# Substitutions in a minibinder against a DUF1566 domain-containing protein

The target is a DUF1566 domain-containing protein from a Deltaproteobacteria bacterium.

Target sequence: MTCWDSGGSVVMCEGTDHDGDIQAGATLSYVDNGDGTITDLNTGLMWEKKSDDGTIHDQDADYTWDNTFTVHVATLNSSTFAGHTDWRVPNRKELESILDLETFNPSVDPVFNTGCEPACTVTTCSCTLPSLVYWSSTSFASVPSIAWTVGFINGSVAGNSKSGNGFVRAVRGGL

Starting binder sequence: MEKFYRVHKFPNGNPEYSFDYLPMTEEEVIEFLKSEGIENPELEEDDPGEPELEVSFDGDLFNVVPLLNWRKR

This is the structural model for those sequences.
């Protein structure tokens, strides 16, 4: 059994052998809405697409945890992105839900990473740069200066200091 | 449709370093946690974004998180 540590290194899993290591996942069902958003038909969540054009959607725009709310999400909502004002930072469960553990670097369905070329926009491409962790809105209750993140190199989950930098993909709706 | 979970183990309680297991059924999660020495593990539906179980045992931290988008094919 192979696992990944939160730094992206392959490590040996400790634990029992179980056939779930090769279990087929759910059939992923995404719709690219053509307006810079992706709808996950399984969860009802709508996800912000990322770009490489230096806009608020830029895949390599990084933030402290606080700035994901006060800068990124606030900008999406004030600009009524894709006709909506209820964008938010995903909680940990929502963020883990877009992982595709059958792929690697990035561990996402192609709908989240297709045609990502320099200067492309959220209506001409879909980007997921995996070089930093992605913030969730979920704090680590025992150490509130830490929030949970997901790494899209391989689907690792780790707590990171809220003062550090990470990427963000906004979400709305669902559940 | 059967519910699946992801188990994350943080050795020595360090949230910055994890072993991130592949998806498991509830039964597989319970068996895994018992094999780690955790007696009577129970998964609880909870607040949005929180694990269904978060427990420290023998210095290690364990999280069990339901997968919103994982189903057996």
């Amino acid at each position: 059994m192979t696992c990944w540590d939160s730094g992206g290194s392959v490590v040996m899993c400790e634990g029992t052998d179980h056939d779930g290591d090769i279990q087929a996942g759910a059939t992923l069902s995404y719709v690219d809405n053509g307006d810079g958003t992706i709808t996950d038909l399984n969860t009802g969540l709508m996800w912000e697409k990322k770009s490489d054009d230096g806009t608020i959607h830029d895949q390599d725009a990084d933030y402290t945890w606080d700035n994901t709310f006060t800068v990124h999400v606030a900008t999406l909502n004030s600009s009524t992105f894709a006709g909506h004002t209820d964008w938010r930072v995903p909680n940990r469960k929502e963020l883990e839900s877009i992982l595709d553990l059958e792929t690697f670097n990035p561990s996402v369905d192609p709908v989240f990473n297709t045609g990502c070329e320099p200067a492309c926009t959220v209506t001409t491409c879909s980007c997921t740069l995996p070089s930093l962790v992605y913030w969730s809105s979920t704090s680590f209750a025992s150490v509130p200066s830490i929030a949970w993140t997901v790494g899209f190199i391989n689907g690792s989950v780790a707590g990171n200091s809220k003062s550090g930098n990470g990427f963000v993909r906004a979400v709305r709706g669902g559940l | 449709m059967e519910k699946f979970y992801r188990v994350h183990k943080f050795p020595n309680g360090n949230p910055e370093y994890s072993f991130d297991y592949l998806p498991m059924t509830e039964e597989e999660v319970i068996e895994f946690l018992k094999s780690e020495g955790i007696e009577n593990p129970e998964l609880e539906e909870d607040d949005p974004g929180e694990p269904e179980l978060e427990v420290s045992f023998d210095g290690d931290l364990f999280n069990v998180v339901p997968l919103l988008n994982w189903r057996k094919r």

All structures and binding outcomes described here come from computation, not from experiment.

## Round 1: E16F

Glu16, in a binder loop, hydrogen-bonds through its backbone to target Ser6. When E16F is introduced, predicted affinity rises, and the variant becomes the reference, the best design so far. Phe16 keeps that bond and packs against target Ile146, Gly159 and Asn160. This uncharged patch may suit a ring, although removing the carboxylate could matter as much as the added packing.

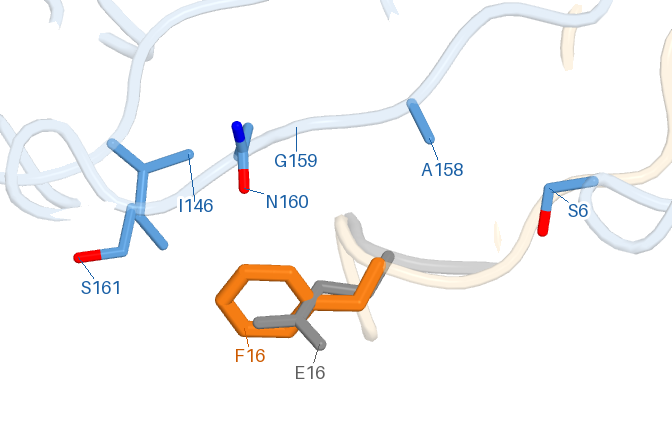
E16F is shown near target Ser6, Ile146, Gly159 and Asn160, with the old side chain gray, the new one orange and target residues blue. Throughout, dashed lines are the polar contacts of just the one model drawn; the discussion ignores those that don't recur across predictions.

## Round 2: F57V/N63Q

Binder Phe57, on the second strand, has no persistent target contact, while Asn63, on the third, hydrogen-bonds to and packs against target Arg92. With F57V/N63Q, binding is expected to be better, and both substitutions enter the reference. Val57 likewise makes no lasting contact. Gln63 retains the hydrogen bond and now packs against target Trp148. Its extra methylene plausibly supplies the reach, but the paired change prevents crediting either substitution alone.

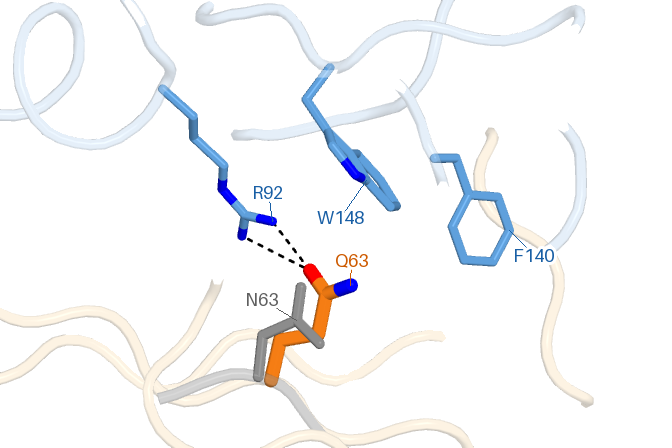
N63Q is shown with target Arg92, Phe140 and Trp148.

## Round 3: R73V

Arg73, the binder's last residue, only grazes target Gln23, Ala24 and Gly25. In the model, R73V appears to leave binding essentially unaffected, so the reference stands. Val73 makes no stable contact, and binder Arg71 loses its packing on target Ala26. The tip of the tail seems to contribute little.

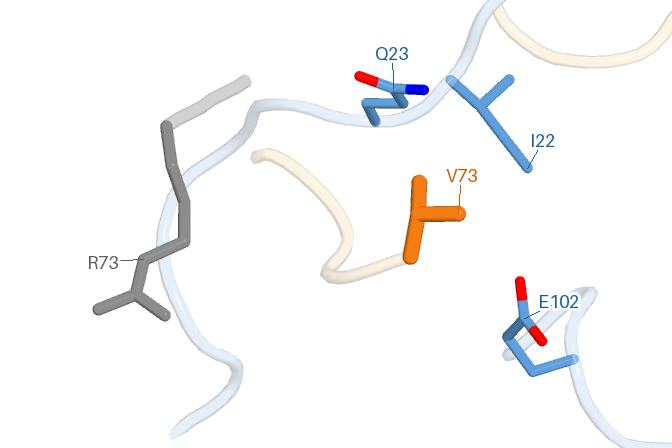
R73V is shown near target Ile22, Gln23 and Glu102, with the old binder superposed on the new pose.

## Round 4: R6K/D20S

Arg6, on the binder's first strand, packs against target Leu101 and hydrogen-bonds to the backbone of target Gly155. Binder loop residue Asp20 packs against target Ser156, hydrogen-bonds to the target's Val157 backbone and shares a backbone hydrogen bond with its Trp4. When R6K/D20S is introduced, predicted affinity falls sharply, and the pair is discarded.

Lys6 keeps the Gly155 bond and forms a salt bridge with target Glu96, but no longer packs on Leu101. Ser20 merely brushes target residues 155 to 157. The new salt bridge apparently cannot offset these losses, though the cost cannot be divided between the substitutions.

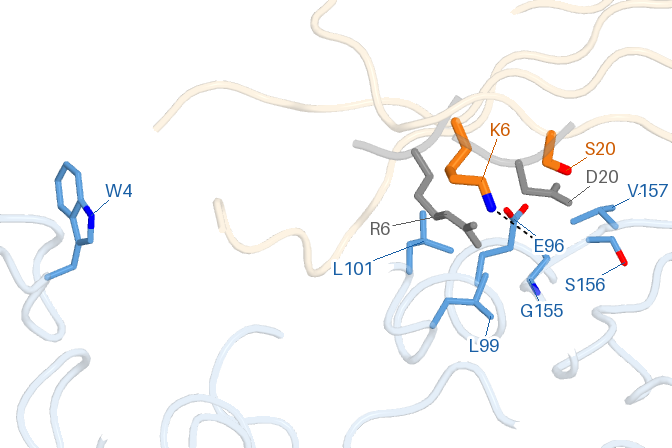
R6K and D20S are shown with target Trp4, Glu96, Leu101, Gly155, Ser156 and Val157.

## Round 5: F10W

Phe10, on the binder's first strand, packs against target Trp148. If F10W is made, binding is predicted to be much poorer, and Phe10 is retained. Trp10 still meets Trp148 and adds packing and a hydrogen bond at target Val157. However, binder Gln63 loses Trp148, and binder Arg71 loses its backbone bond to target Ala26. The larger ring may crowd a shared surface, so that local gains come at a cost elsewhere.

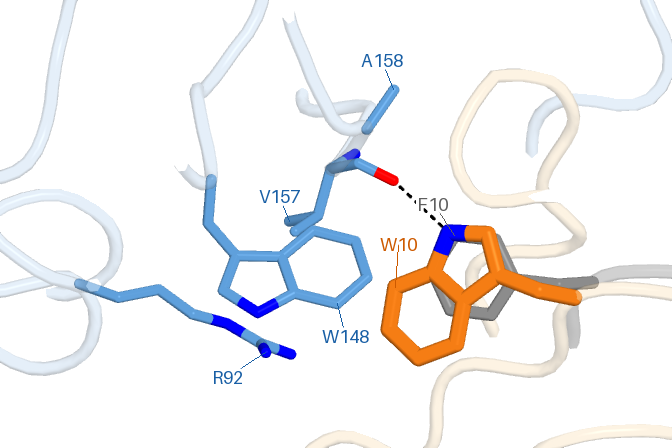
F10W is shown with target Arg92, Trp148, Val157 and Ala158.

## Round 6: N69Y

Asn69, in the binder's tail, hydrogen-bonds to target Tyr30, Asp40, Asn42 and the Ser97 backbone, and packs against target Thr43 and Ser97. Modeled here, N69Y appears to impair binding and is not kept. Tyr69 only packs against Asn42, and the hydrogen bonds vanish. A compact amide, able to both donate and accept hydrogen bonds, probably fits this polar site as a bulky ring cannot.

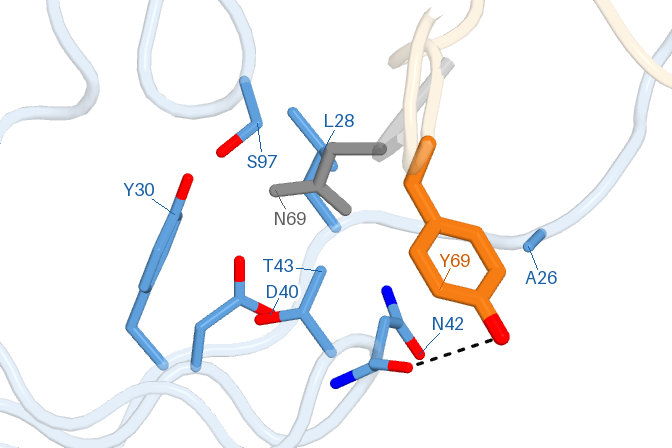
N69Y is shown with target Tyr30, Asp40, Asn42, Thr43 and Ser97.

## Round 7: P66I

Pro66, on the binder's third strand, packs against target Lys93. When P66I is introduced, computed affinity rises, and the variant becomes the reference. Ile66 packs against the same lysine, which now also forms a salt bridge with binder Glu52. Isoleucine favors strands and restores the backbone NH that proline lacks, so it may settle the sheet and help position Glu52.

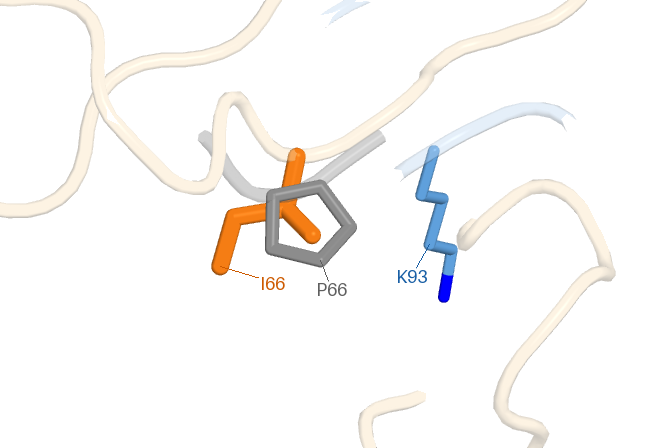
P66I is shown with target Lys93.

## Round 8: S18D

Binder loop residue Ser18 hydrogen-bonds to the backbone of target Val157. If S18D is made, binding is expected to be poorer, so serine stays. Asp18 packs against Val157 without the bond, and the binder shifts on the target. A likely explanation is that the site needs a small hydrogen-bond donor, a role a carboxylate cannot fill.

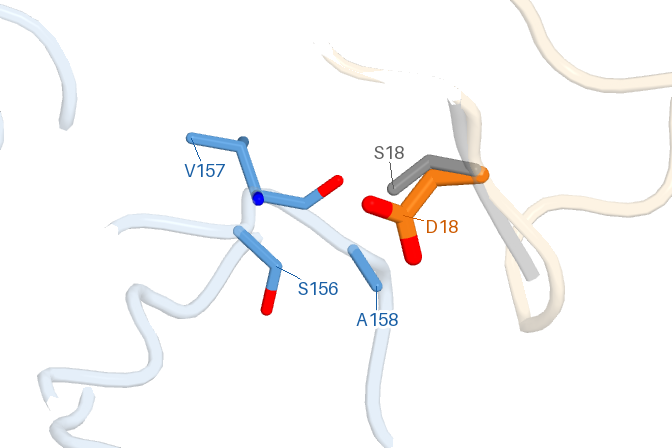
S18D is shown with target Ser156, Val157 and Ala158.

## Round 9: F16R

Binder Phe16 rests against target Ile146, Gly159 and Asn160. The modeled F16R variant appears to bind about as well, and the reference is unchanged. Arg16 makes only glancing contact with target residues 158 to 161. The ring's packing therefore seems dispensable, and the gain in round 1 may owe more to the removal of glutamate.

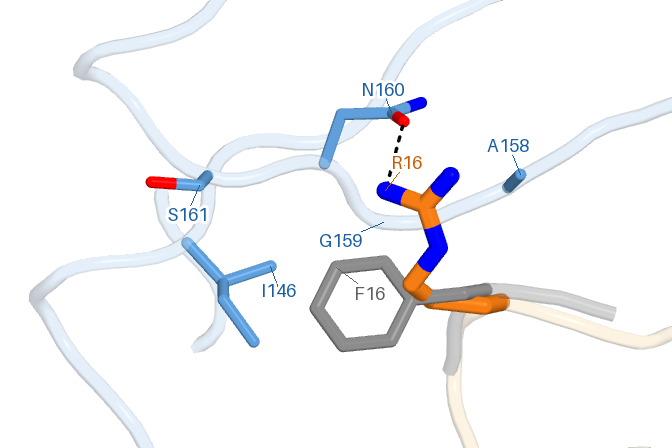
F16R is shown with target Ile146, Ala158, Gly159, Asn160 and Ser161.

## Round 10: R6M

Binder Arg6 bridges target Leu101 and the Gly155 backbone. When R6M is introduced, predicted affinity drops steeply, and the substitution is rejected. Met6 preserves the Leu101 packing but loses the hydrogen bond, the converse of lysine in round 4. Arginine may be favored because it provides both packing and a donor, although lysine was never tried alone.

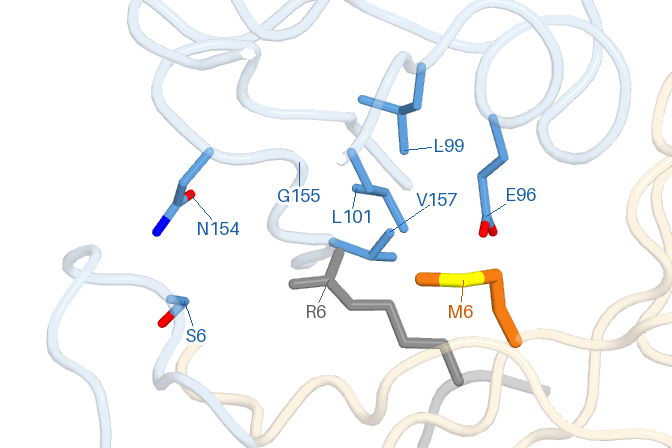
R6M is shown with target Glu96, Leu99, Leu101, Asn154 and Gly155.

## Round 11: L22F

Leu22, in a binder loop, packs against target Trp4. With L22F, binding is predicted to be comparable, and leucine is kept. Phe22 loses Trp4 and only skims target Leu101, suggesting that this particular packing is not essential.

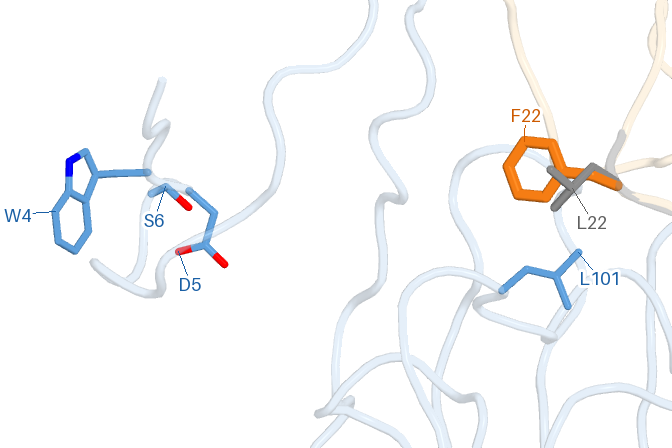
L22F is shown with target Trp4, Asp5, Ser6 and Leu101.

## Round 12: L22K/V65Y

Binder Leu22 contacts target Trp4, while Val65, on the binder's third strand, lightly touches target Arg92, Lys93 and Glu96. In the model, L22K/V65Y appears to impair binding severely, and neither substitution is kept. No reliable pose emerges, so new contacts cannot be assigned. A charge at position 22 or a bulky ring against the target helix could be responsible, but the two cannot be separated.

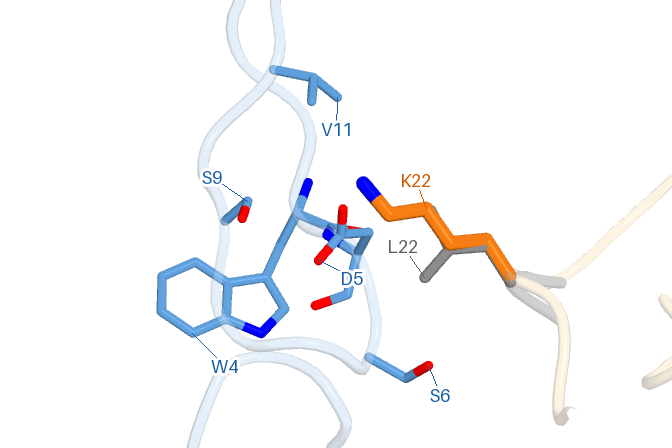
L22K is shown near target Trp4, Asp5, Ser6, Ser9 and Val11, with the variant superposed on the earlier design's pose.

## Round 13: L67S/L68I

In the binder's tail, Leu67 grazes target Glu96, and Leu68 packs against target Lys93 and Glu94. When L67S/L68I is introduced, computed affinity falls markedly, and both leucines remain. Ser67 has no persistent contact, and Ile68 packs against target Thr43 and Ser97 instead. The loss of nonpolar bulk at 67 or the earlier side-chain branching at 68 may unseat this segment from the helix.

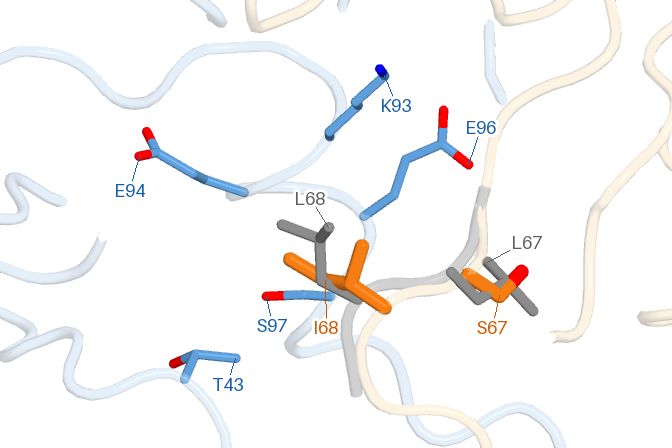
L67S and L68I are shown with target Thr43, Lys93, Glu94, Glu96 and Ser97.

## Round 14: W70L

Binder Trp70, also in the tail, makes slight contact with target Leu101. If W70L is made, binding is expected to be similar, so the reference stands. Leu70 just reaches target Ile22. Neither residue engages the target closely, which probably explains the tolerance.

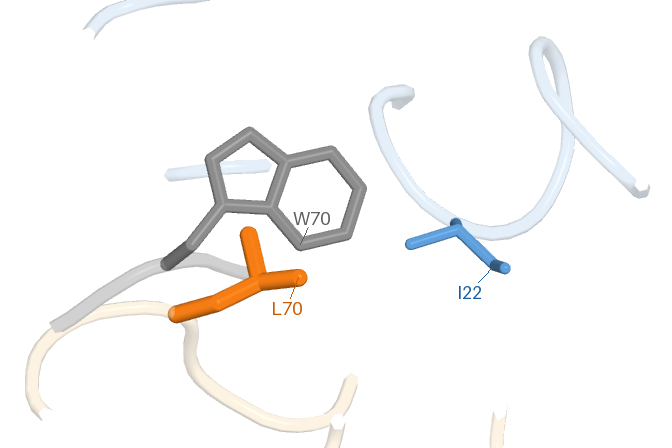
W70L is shown near target Ile22, with the old binder superposed on the new pose.

## Round 15: Q63T

Binder Gln63 hydrogen-bonds to target Arg92 and packs against target Trp148. The modeled Q63T substitution appears to weaken binding and is dropped. Thr63 keeps the hydrogen bond but, like the original asparagine, does not pack on Trp148. This supports the inference that glutamine's length is useful here.

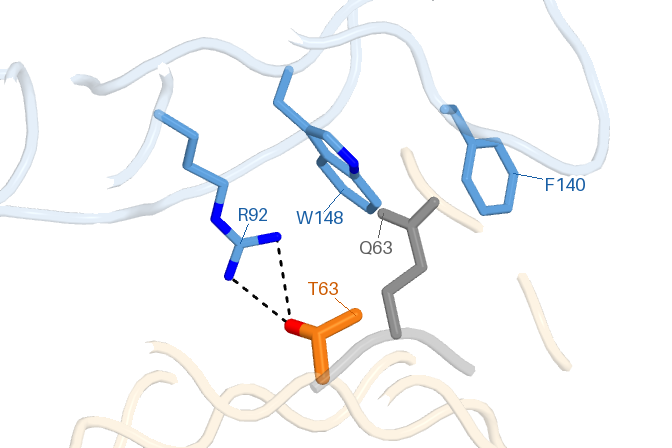
Q63T is shown with target Arg92, Phe140 and Trp148.

## Round 16: E52P

Glu52, on the binder's second strand, forms a salt bridge with target Lys93. When E52P is introduced, predicted affinity falls, and glutamate is retained. Pro52 packs against target Arg92 but offers no charge. Losing the salt bridge is a plausible cause, and proline may also distort the strand.

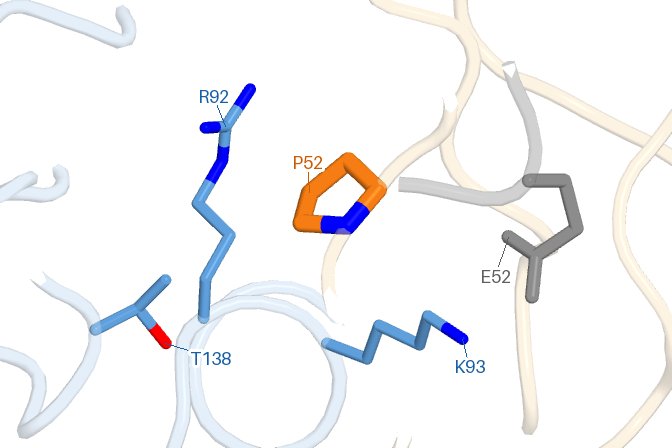
E52P is shown near target Arg92, Lys93 and Thr138, with the old binder superposed on the new pose.

## Round 17: P23E

Pro23, in a binder loop, packs against target Leu101. If P23E is made, binding is predicted to be far poorer, and the variant is set aside. Glu23 makes no lasting contact, and the binder's Phe16 and Arg71 also lose packing. A flexible, charged side chain probably suits the leucine poorly and may loosen a loop that proline stiffens.

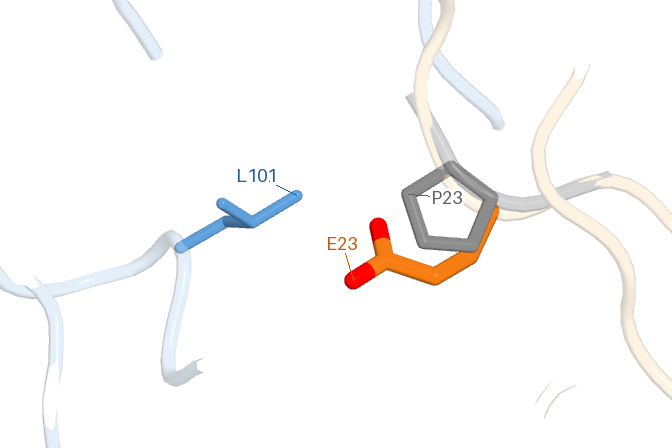
P23E is shown near target Leu101, with the old binder superposed on the new pose.

## The final design

The best design is the reference from round 7, carrying E16F/F57V/N63Q/P66I. It is predicted to bind far better than the starting design, with a confidently modeled interface.

Final binder sequence: MEKFYRVHKFPNGNPFYSFDYLPMTEEEVIEFLKSEGIENPELEEDDPGEPELEVSVDGDLFQVVILLNWRKR

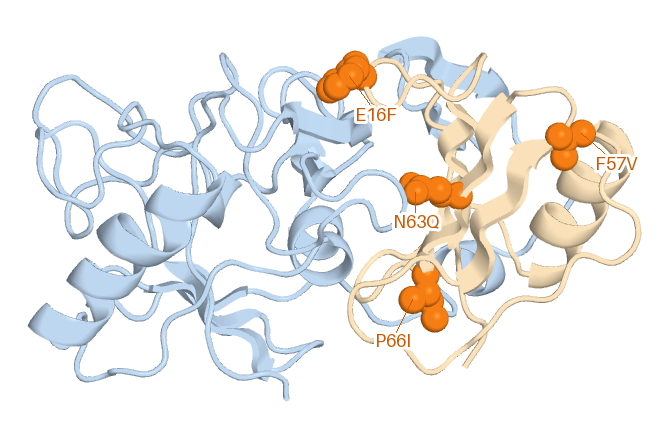
The final complex is shown with the target pale blue, the binder pale orange and the side chains that differ from the start as orange spheres.

## What the target wants from a binder

Along the target's strands, the predictions favor binder Arg6 spanning Leu101 and Gly155, and a small donor, Ser18, at the Val157 backbone. Target Trp148 suits Phe10 and a long polar side chain, Gln63, that also reaches target Arg92. Binder Pro23 is preferred against target Leu101.

At the target helix, the models favor nonpolar Ile66 and acidic Glu52 beside target Lys93, and the small amide of Asn69 among target Tyr30, Asp40, Asn42 and Ser97. Binder Asp20, Val65, Leu67 and Leu68 seem worth keeping, though each was changed only in a pair. Position 16 accepts phenylalanine or arginine, while positions 22, 70 and 73 tolerate the single substitutions tried.

The predictions disfavor larger rings at binder positions 10 and 69, acidic residues at 16, 18 and 23, methionine at 6, threonine at 63, and proline at strand positions 52 and 66.